The target is an SIS (sugar isomerase) domain-containing protein from the Terrabacteria group, and the sequence shown may be only one domain of it. Its site combines a helical surface, acidic at one end and less polar at the other, with a neighbouring serine-rich loop.

Target sequence: MTSQRLREMLDEHLESAGMLANVFPAVEALGDAICEALGNGNQIITFGNGGSAAEAGHLAAELLGRAGREREPLAAIALNADAATVTAIANDYGYAEVFARQVRGLANAGDIVLGISTSGRSENVLRGLRAGHDAGAVTALLTGDAGTQGSDGVDHLVGVPSSSTSRIQELHLIVVHLLCEIVDAWAMDQGGASTRPRPKASAAAPSRPARSPSSAGRTSRSRTN

The binder is a 118-residue nanobody, numbered sequentially along its chain rather than by an antibody scheme.

Starting sequence: QVQLQESGGGLVQAGGSLRLSCAASGYTFSDLNFGWYRQAPGKEREFVAAINYNGMTGYADSVKGRFTISRDNAKNTVYLQMNSLKPEDTAVYYCAARNKDDEYKRYWGQGTQVTVSS

A model of the two together, with the target as the first chain:
């Protein structure tokens, strides 16, 4: 027996996925920034809540393991992975600080700090992104269409075309795989040689480079073209 | 309650064009997301095109480049411009709407027949 409700959920997915190409320029710009960071010896730090925490872990697993193509492991950390750290920070500093405190301890200038939040308004994600900005990292947010408002201050914003948490998370998984394809293609062009994680950050993080507009070609925030 | 009424269907020769309309009432039109779907006899309903409340559009691969969805918030109407029609486009076409803030309620029109003769 086919439920009308199950059919409606599938139809909503098809509608939203049919619009997803509209965000490909933003996905390409973020993918290019990730490749530049990895090529400079930097890392990807990612985090989110609930299903978005699982998607952060998925991205980190695809970079440290592999998505589909054989290549060297690439530096990535999902901040939800260590339950001892999460519970210690939540107990001592509050749940709003669980990502920001880890970012302050782990991020180097030039790292990618990537938050995943379907609403774009989760306080712990926003604080993690601010901590990344303050550390001189390139900041990115994966969100839904409602989260694209008031999200100034991130360097890369990918707002998938849905306002439903479930549909947004379905589309975010597609975006994770698209980012991994961009990274895999970059790694193959490098002959598989990727730079290991970066040198230790100084106590005074360098100022963040100005972000340049992306094109369809490969770009980085240090390249002009 | 959102009410949807499709119009503009009919018989057209292959290579021709039709424009479908979907008039919506019973809710704030600018807060609605819309889709066009079609169902040929003996087949499952399939997605054709969508437009969200922000005007972002998406299309099924089989209609890209031939069909254009649009909305006119002043007339509370969504359109599907169908060009370069093929016999395989023959179907009943349905307008569907959903409130952008209510993922569980979807509304359907009664459908309009499009027949493309070879």
């Amino acid at each position: 027996m086919t439920s009308q409700r199950l059919r409606e959920m599938l139809d909503e997915h098809l509608e939203s996925a049919g619009m997803l190409a509209n965000v490909f320029p933003a996905v390409e710009a973020l993918g290019d920034a990730i490749c530049e960071a990895l090529g400079n010896g930097n890392q990807i730090i990612t985090f989110g809540n609930g299903g978005s925490a699982a998607e952060a872990g998925h991205l980190a697993a695809e970079l440290l393991g592999r998505a589909g193509r054989e290549r060297e492991p690439l530096a990535a950390i999902a901040l939800n992975a260590d339950a001892a750290t999460v519970t210690a920070i939540a107990n001592d500093y509050g749940y709003a600080e669980v990502f920001a405190r880890q970012v302050r301890g782990l991020a180097n200038a030039g790292d990618i700090v990537l938050g995943i939040s379907t609403s774009g308004r989760s306080e712990n994600v926003l604080r993690g992104l601010r901590a990344g900005h303050d550390a001189g990292a390139v900041t990115a947010l994966l969100t839904g269409d409602a989260g694209t408002q008031g999200s100034d201050g991130v360097d890369h914003l990918v707002g998938v075309p849905s306002s439903s948490t479930s549909r947004i998370q379905e589309l975010h998984l597609i975006v994770v795989h698209l980012l991994c394809e961009i990274v895999d293609a970059w790694a193959m062009d490098q002959g598989g040689a990727s730079t290991r994680p970066r040198p230790k950050a100084s106590a005074a993080a360098p100022s963040r480079p100005a972000r340049s507009p992306s094109s369809a070609g490969r770009t980085s925030r240090s390249r002009t073209n | 309650q959102v009410q949807l009424q499709e119009s503009g269907g009919g018989l057209v020769q292959a290579g021709g064009s039709l424009r479908l309309s979907c008039a919506a009432s019973g809710y704030t039109f600018s807060d609605l997301n819309f889709g066009w779907y079609r169902q040929a006899p003996g087949k499952e309903r399939e997605f054709v095109a969508a437009i969200n409340y922000n005007g972002m559009t998406g299309y099924a691969d089989s209609v890209k480049g031939r069909f254009t969805i649009s909305r006119d918030n002043a007339k509370n109407t969504v359109y599907l411009q169908m060009n370069s029609l093929k016999p395989e486009d023959t179907a009943v076409y349905y307008c569907a709407a959903r409130n952008k803030d209510d993922e569980y309620k979807r509304y359907w029109g009664q459908g309009t027949q499009v027949t493309v003769s070879s």

All structures and binding effects described here are computed, not measured. Each candidate is compared with the parent sequence, the best design up to that point.

## Candidate 1: K100P

Judged against the parent sequence, K100P in CDR3 gives a looser predicted hold on the target. The backbone of binder K100 hydrogen-bonds to target S163, whereas the variant has no reliable pose. Proline lacks an amide hydrogen and restricts the backbone, and either property could disturb this contact.

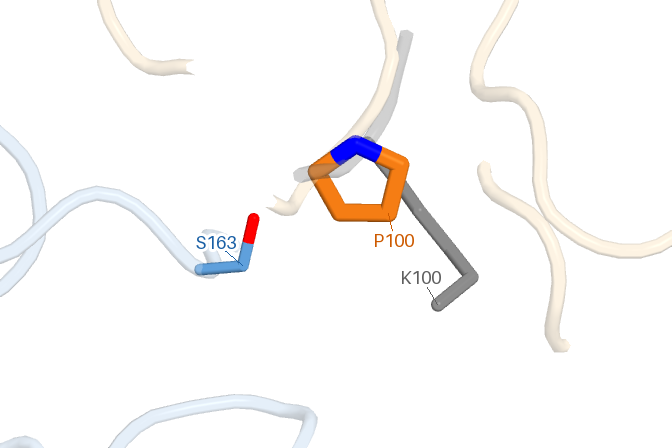
K100P near target S163, with the old side chain gray, the new one orange and target residues blue. Throughout, dashed lines are the polar contacts of just the one model drawn; some don't hold up in repeat predictions, and the text doesn't count them.

## Candidate 2: M56Y and Y104S

With M56Y in CDR2 and Y104S in CDR3, predicted affinity rises, and both edits are carried forward. Like the methionine, binder Y56 rests on target M19, N22 and P161, but offers a broader, flatter surface. Binder S104 gives up the tyrosine's contact with target R5, while binder E103 moves its hydrogen bond from target S164 to S162. This candidate alone cannot apportion the credit.

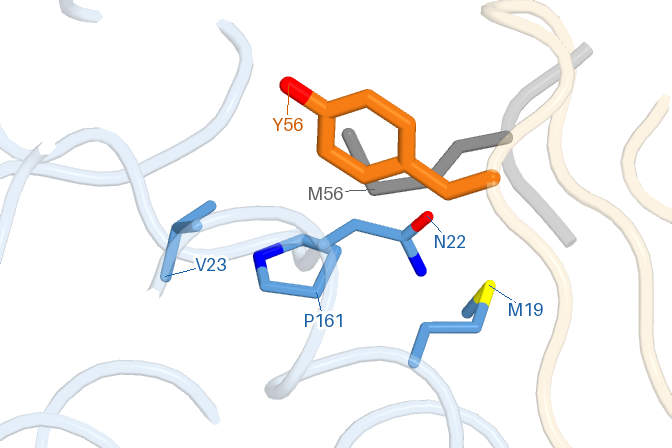
M56Y with target M19, N22, V23 and P161.

## Candidate 3: Y53P and R98I

For predicted binding, Y53P in CDR2 together with R98I in CDR3 is strongly detrimental. In the parent sequence, Y53 lies against target D145, and R98 touches target E12 and forms a salt bridge with E15. The variant cannot be placed with confidence, and either edit could be responsible.

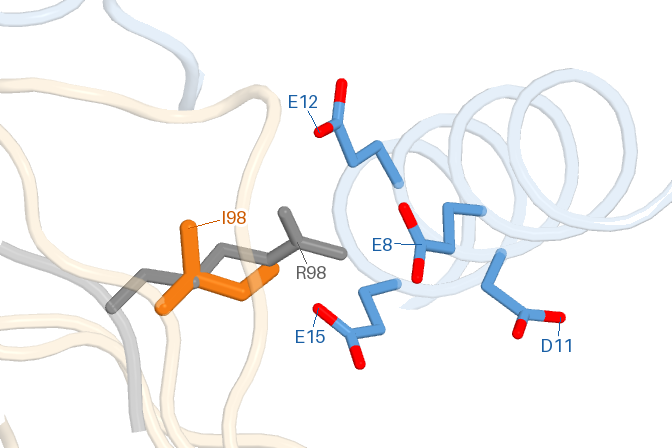
R98I with target E8, D11, E12 and E15.

## Candidate 4: D101P

Introduced into CDR3, D101P severely impairs predicted binding. Binder D101 only grazes target S163, yet the proline variant finds no dependable pose. The cause may be a distorted loop backbone next to binder K100.

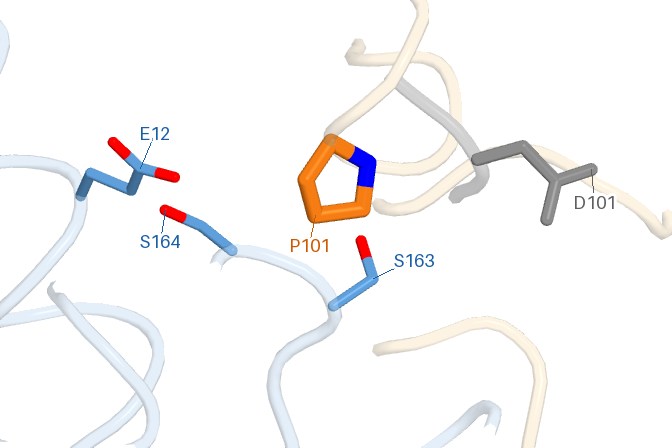
D101P laid onto the parent's pose, with target E12, S163 and S164.

## Candidate 5: G58Y

With G58Y in CDR2, the modelled hold loosens greatly. Binder G58 lightly touches target G18 and M19, and no convincing pose emerges with tyrosine. The glycine probably lets the helix approach too closely to leave room for a ring.

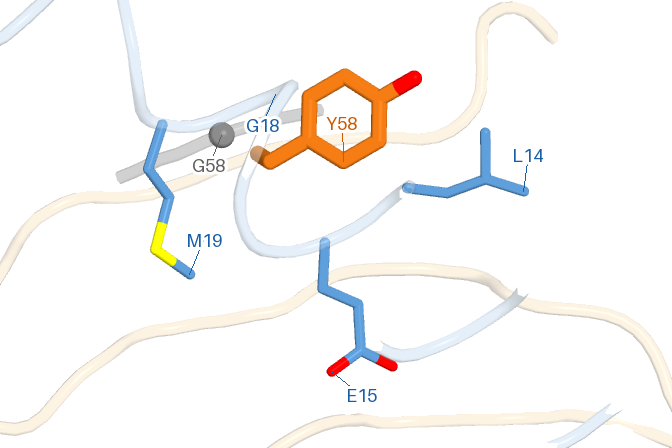
G58Y with target L14, E15, G18 and M19.

## Candidate 6: R98H

As a result of R98H in CDR3, predicted affinity increases, and the edit is retained. The arginine's contact with target E12 and salt bridge with E15 give way to a faint touch on E15. Binder E103 gains packing against target S162, but binder Y53 and R106 lose contacts. These changes do not readily explain the gain, although the shorter side chain may let CDR3 settle better.

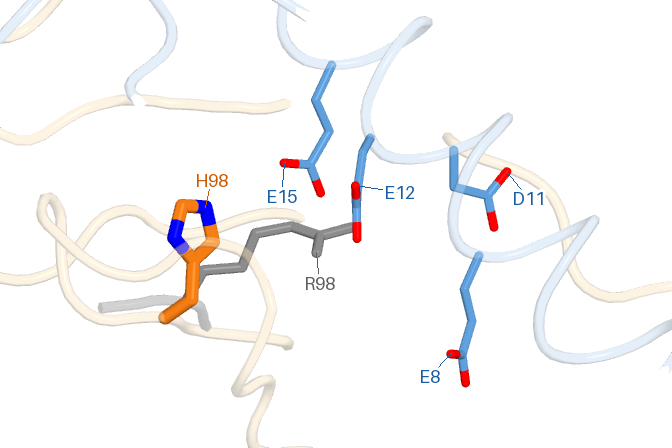
R98H with target E8, D11, E12 and E15.

## Candidate 7: N52H

Compared with the parent sequence, N52H in CDR2 has a firmer predicted hold and is adopted. The asparagine contacts only target M19. Histidine also reaches target P161 and D145, hydrogen-bonding to the latter, and binder Y53 regains its contact with D145. A ring that can both pack and donate a hydrogen bond seems well suited to this mixed surface.

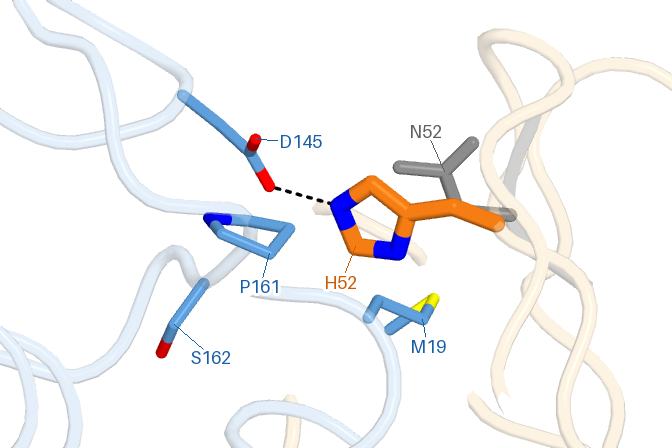
N52H with target M19, D145, P161 and S162.

## Candidate 8: Y53W

With Y53W introduced in CDR2, predicted affinity holds about steady, so the parent sequence stays. Tyrosine leans on target D145 and hydrogen-bonds to Q149, while tryptophan simply packs against Q149. The larger ring may compensate for the lost bond.

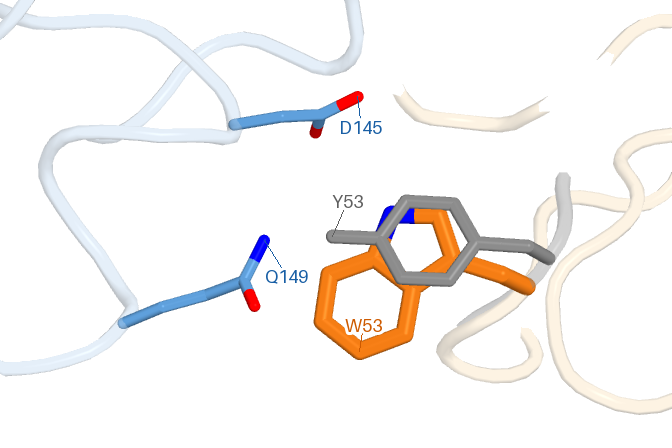
Y53W with target D145 and Q149.

## Candidate 9: H98R

For predicted binding, the CDR3 reversion H98R is highly detrimental. Histidine brushes target E15, and the restored arginine merely brushes E12, forming no salt bridge. Binder H52 gains a bond to the backbone of target P161, but binder E103 loses its hydrogen bonds to target S162 and S163. This suggests that arginine unsettles CDR3 despite its complementary charge.

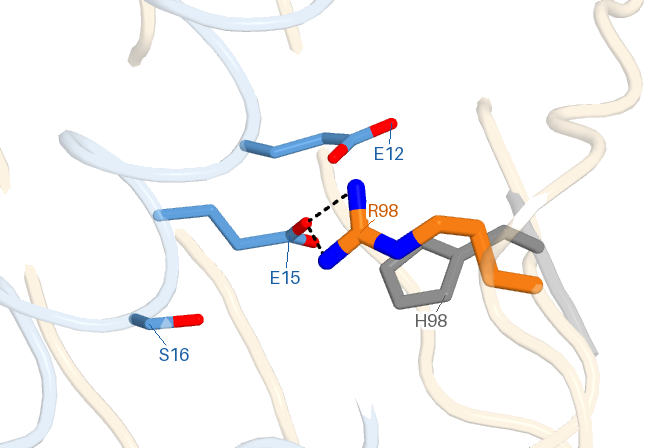
H98R with target E12, E15 and S16.

## Candidate 10: D101L

Placed in CDR3, D101L impairs modelled binding. Leucine, like aspartate, makes only marginal contact with target S163, so the contacts leave the loss unexplained. Given the proline result, aspartate may help to shape the loop.

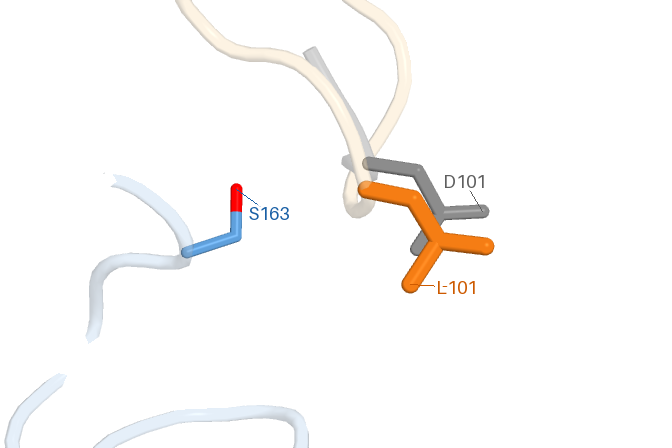
D101L with target S163.

## Candidate 11: Y56N

With Y56N in CDR2, the predicted hold loosens sharply. Tyrosine covers target M19, N22, V23 and P161, whereas asparagine reaches only N22. Binder H52 and Y53 also lose target D145, and H52 bonds to target E15 instead. A small polar side chain apparently cannot cover this largely nonpolar patch or support its CDR2 neighbours.

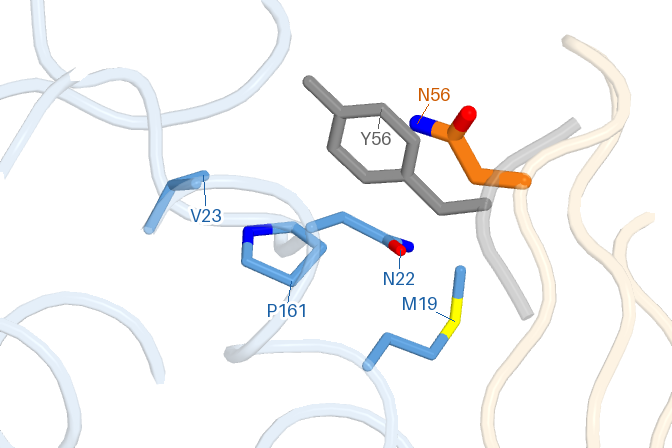
Y56N with target M19, N22, V23 and P161.

## Candidate 12: S104Y

As a result of the CDR3 reversion S104Y, computed affinity decreases markedly. Serine has no persistent target contact, while tyrosine restores packing against target R5, and binder R106 gains contact with target E8. The added contacts do not explain the decline, but the result favors the serine introduced in candidate 2.

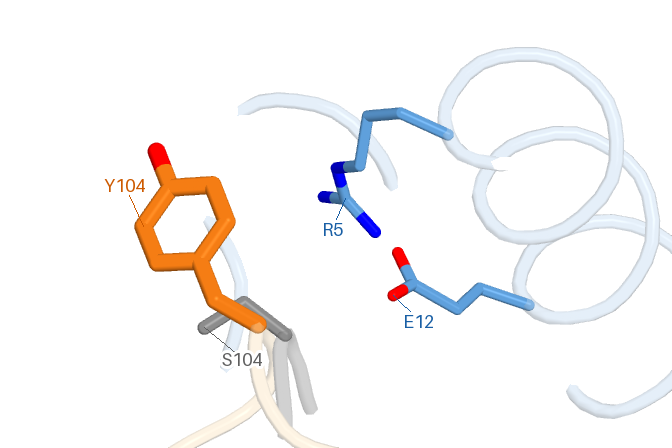
S104Y with target R5 and E12.

## Candidate 13: E103N

Relative to the parent sequence, E103N in CDR3 has a far looser predicted hold. Glutamate hydrogen-bonds to target S162 and the backbone of S163. Asparagine rests against target S163 and S164 but makes neither bond, and binder F47 and Y56 lose target L14 and M19, respectively. The carboxylate's reach and bonds appear to outweigh any repulsion from nearby target E12.

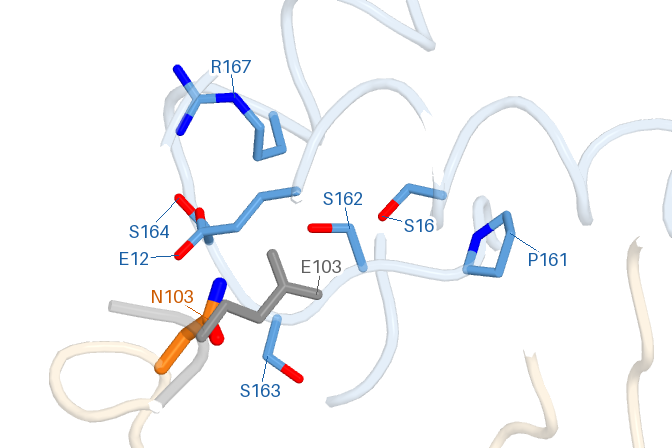
E103N with target E12, R167 and the loop from P161 to S164.

## Candidate 14: G58F

With G58F introduced in CDR2, predicted affinity falls steeply. Glycine's light contact with target G18 and M19 again gives way to an uncertain pose. Phenylalanine lacks tyrosine's hydroxyl, so the shared problem is probably the bulk of the ring.

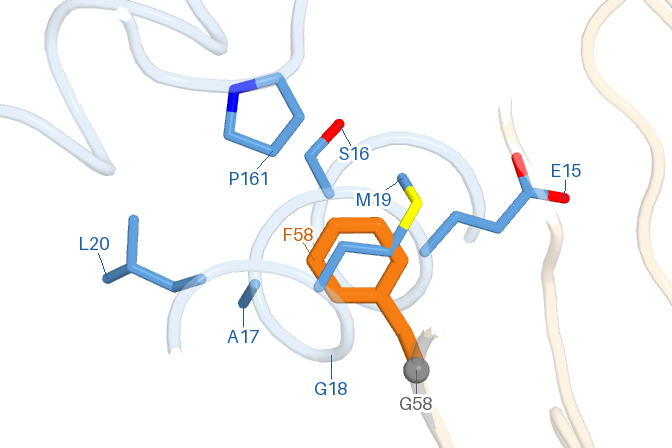
G58F laid onto the parent's pose, with target E15 to L20 and P161.

## Candidate 15: S104V

For modelled binding, S104V in CDR3 is detrimental. Neither side chain keeps a steady contact with the target, so the interface offers no explanation. Since both valine and tyrosine fare worse, the loop may prefer a small polar residue here.

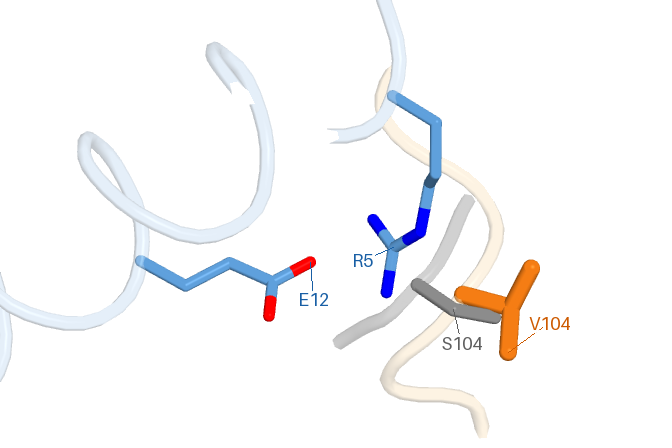
S104V with target R5 and E12.

## Candidate 16: Y56M

When introduced into CDR2, the reversion Y56M greatly impairs predicted binding. Methionine keeps tyrosine's contacts with target N22 and P161 but loses M19 and V23. Together with Y56N, this suggests that the patch needs a broad ring, and it supports the other edit of candidate 2.

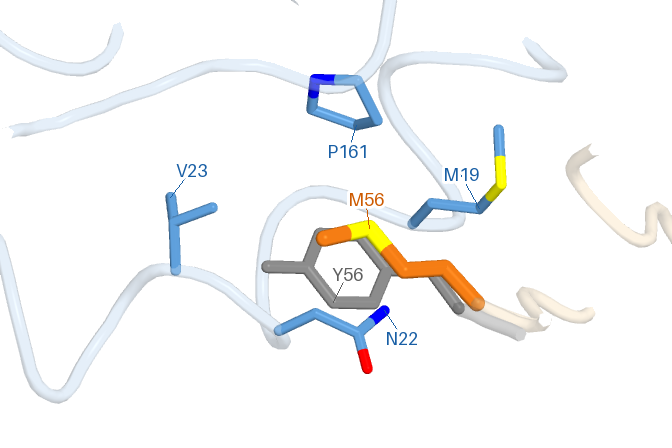
Y56M with target M19, N22, V23 and P161.

## Candidate 17: Y59E

With Y59E in CDR2, the predicted hold tightens, and the edit is kept. Both tyrosine and glutamate only skim target G18, so direct contacts do not account for the improvement.

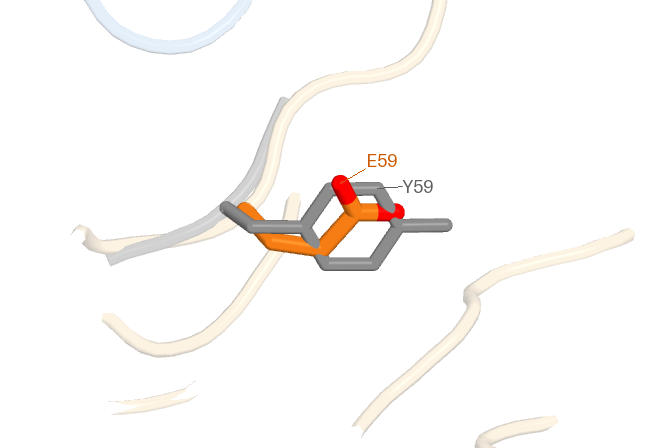
Y59E, with no target residue close enough to be drawn.

## What the predictions favor

Candidate 17 is the best design overall, carrying N52H, M56Y, Y59E, R98H and Y104S. It is predicted to bind far better than the starting sequence, with a confidently modelled interface.

Final sequence: QVQLQESGGGLVQAGGSLRLSCAASGYTFSDLNFGWYRQAPGKEREFVAAIHYNGYTGEADSVKGRFTISRDNAKNTVYLQMNSLKPEDTAVYYCAAHNKDDESKRYWGQGTQVTVSS

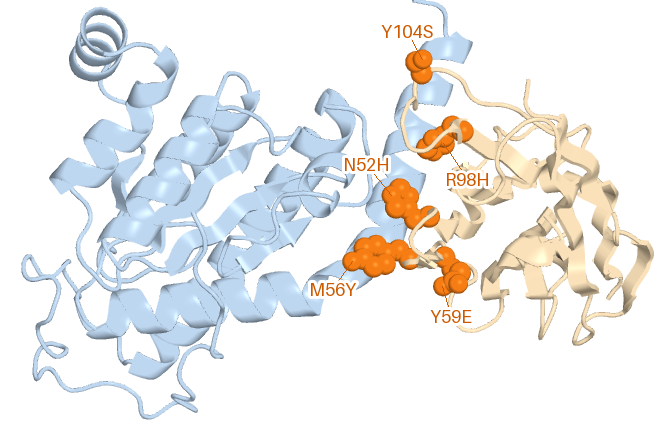
The final complex, with the target pale blue, the binder pale orange and side chains that differ from the start as orange spheres.

In CDR2, the predictions favor a broad aromatic ring at 56 over target M19, N22, V23 and P161, and histidine at 52 to pack and bond to target D145. Tyrosine and tryptophan serve about equally at 53. In CDR3, they favor glutamate at 103 and the unchanged backbone at 100, which together hydrogen-bond to target S162 and S163. Binder H98, D101, S104 and E59 are preferred despite little or no direct contact.

The remaining contacts are never tested by an edit. Binder Y37, F47 and A50 cover the target helix between D11 and M19, and the backbone of binder T57 bonds to target N22. Binder E44 and R106 form salt bridges with target R7 and E15, respectively.

The predictions argue against proline at binder positions 100 and 101, leucine at 101, aromatic rings at 58, asparagine or methionine at 56, asparagine at 103, and valine or tyrosine at 104. They also disfavor arginine at 98, however well it seems to match the acidic helix.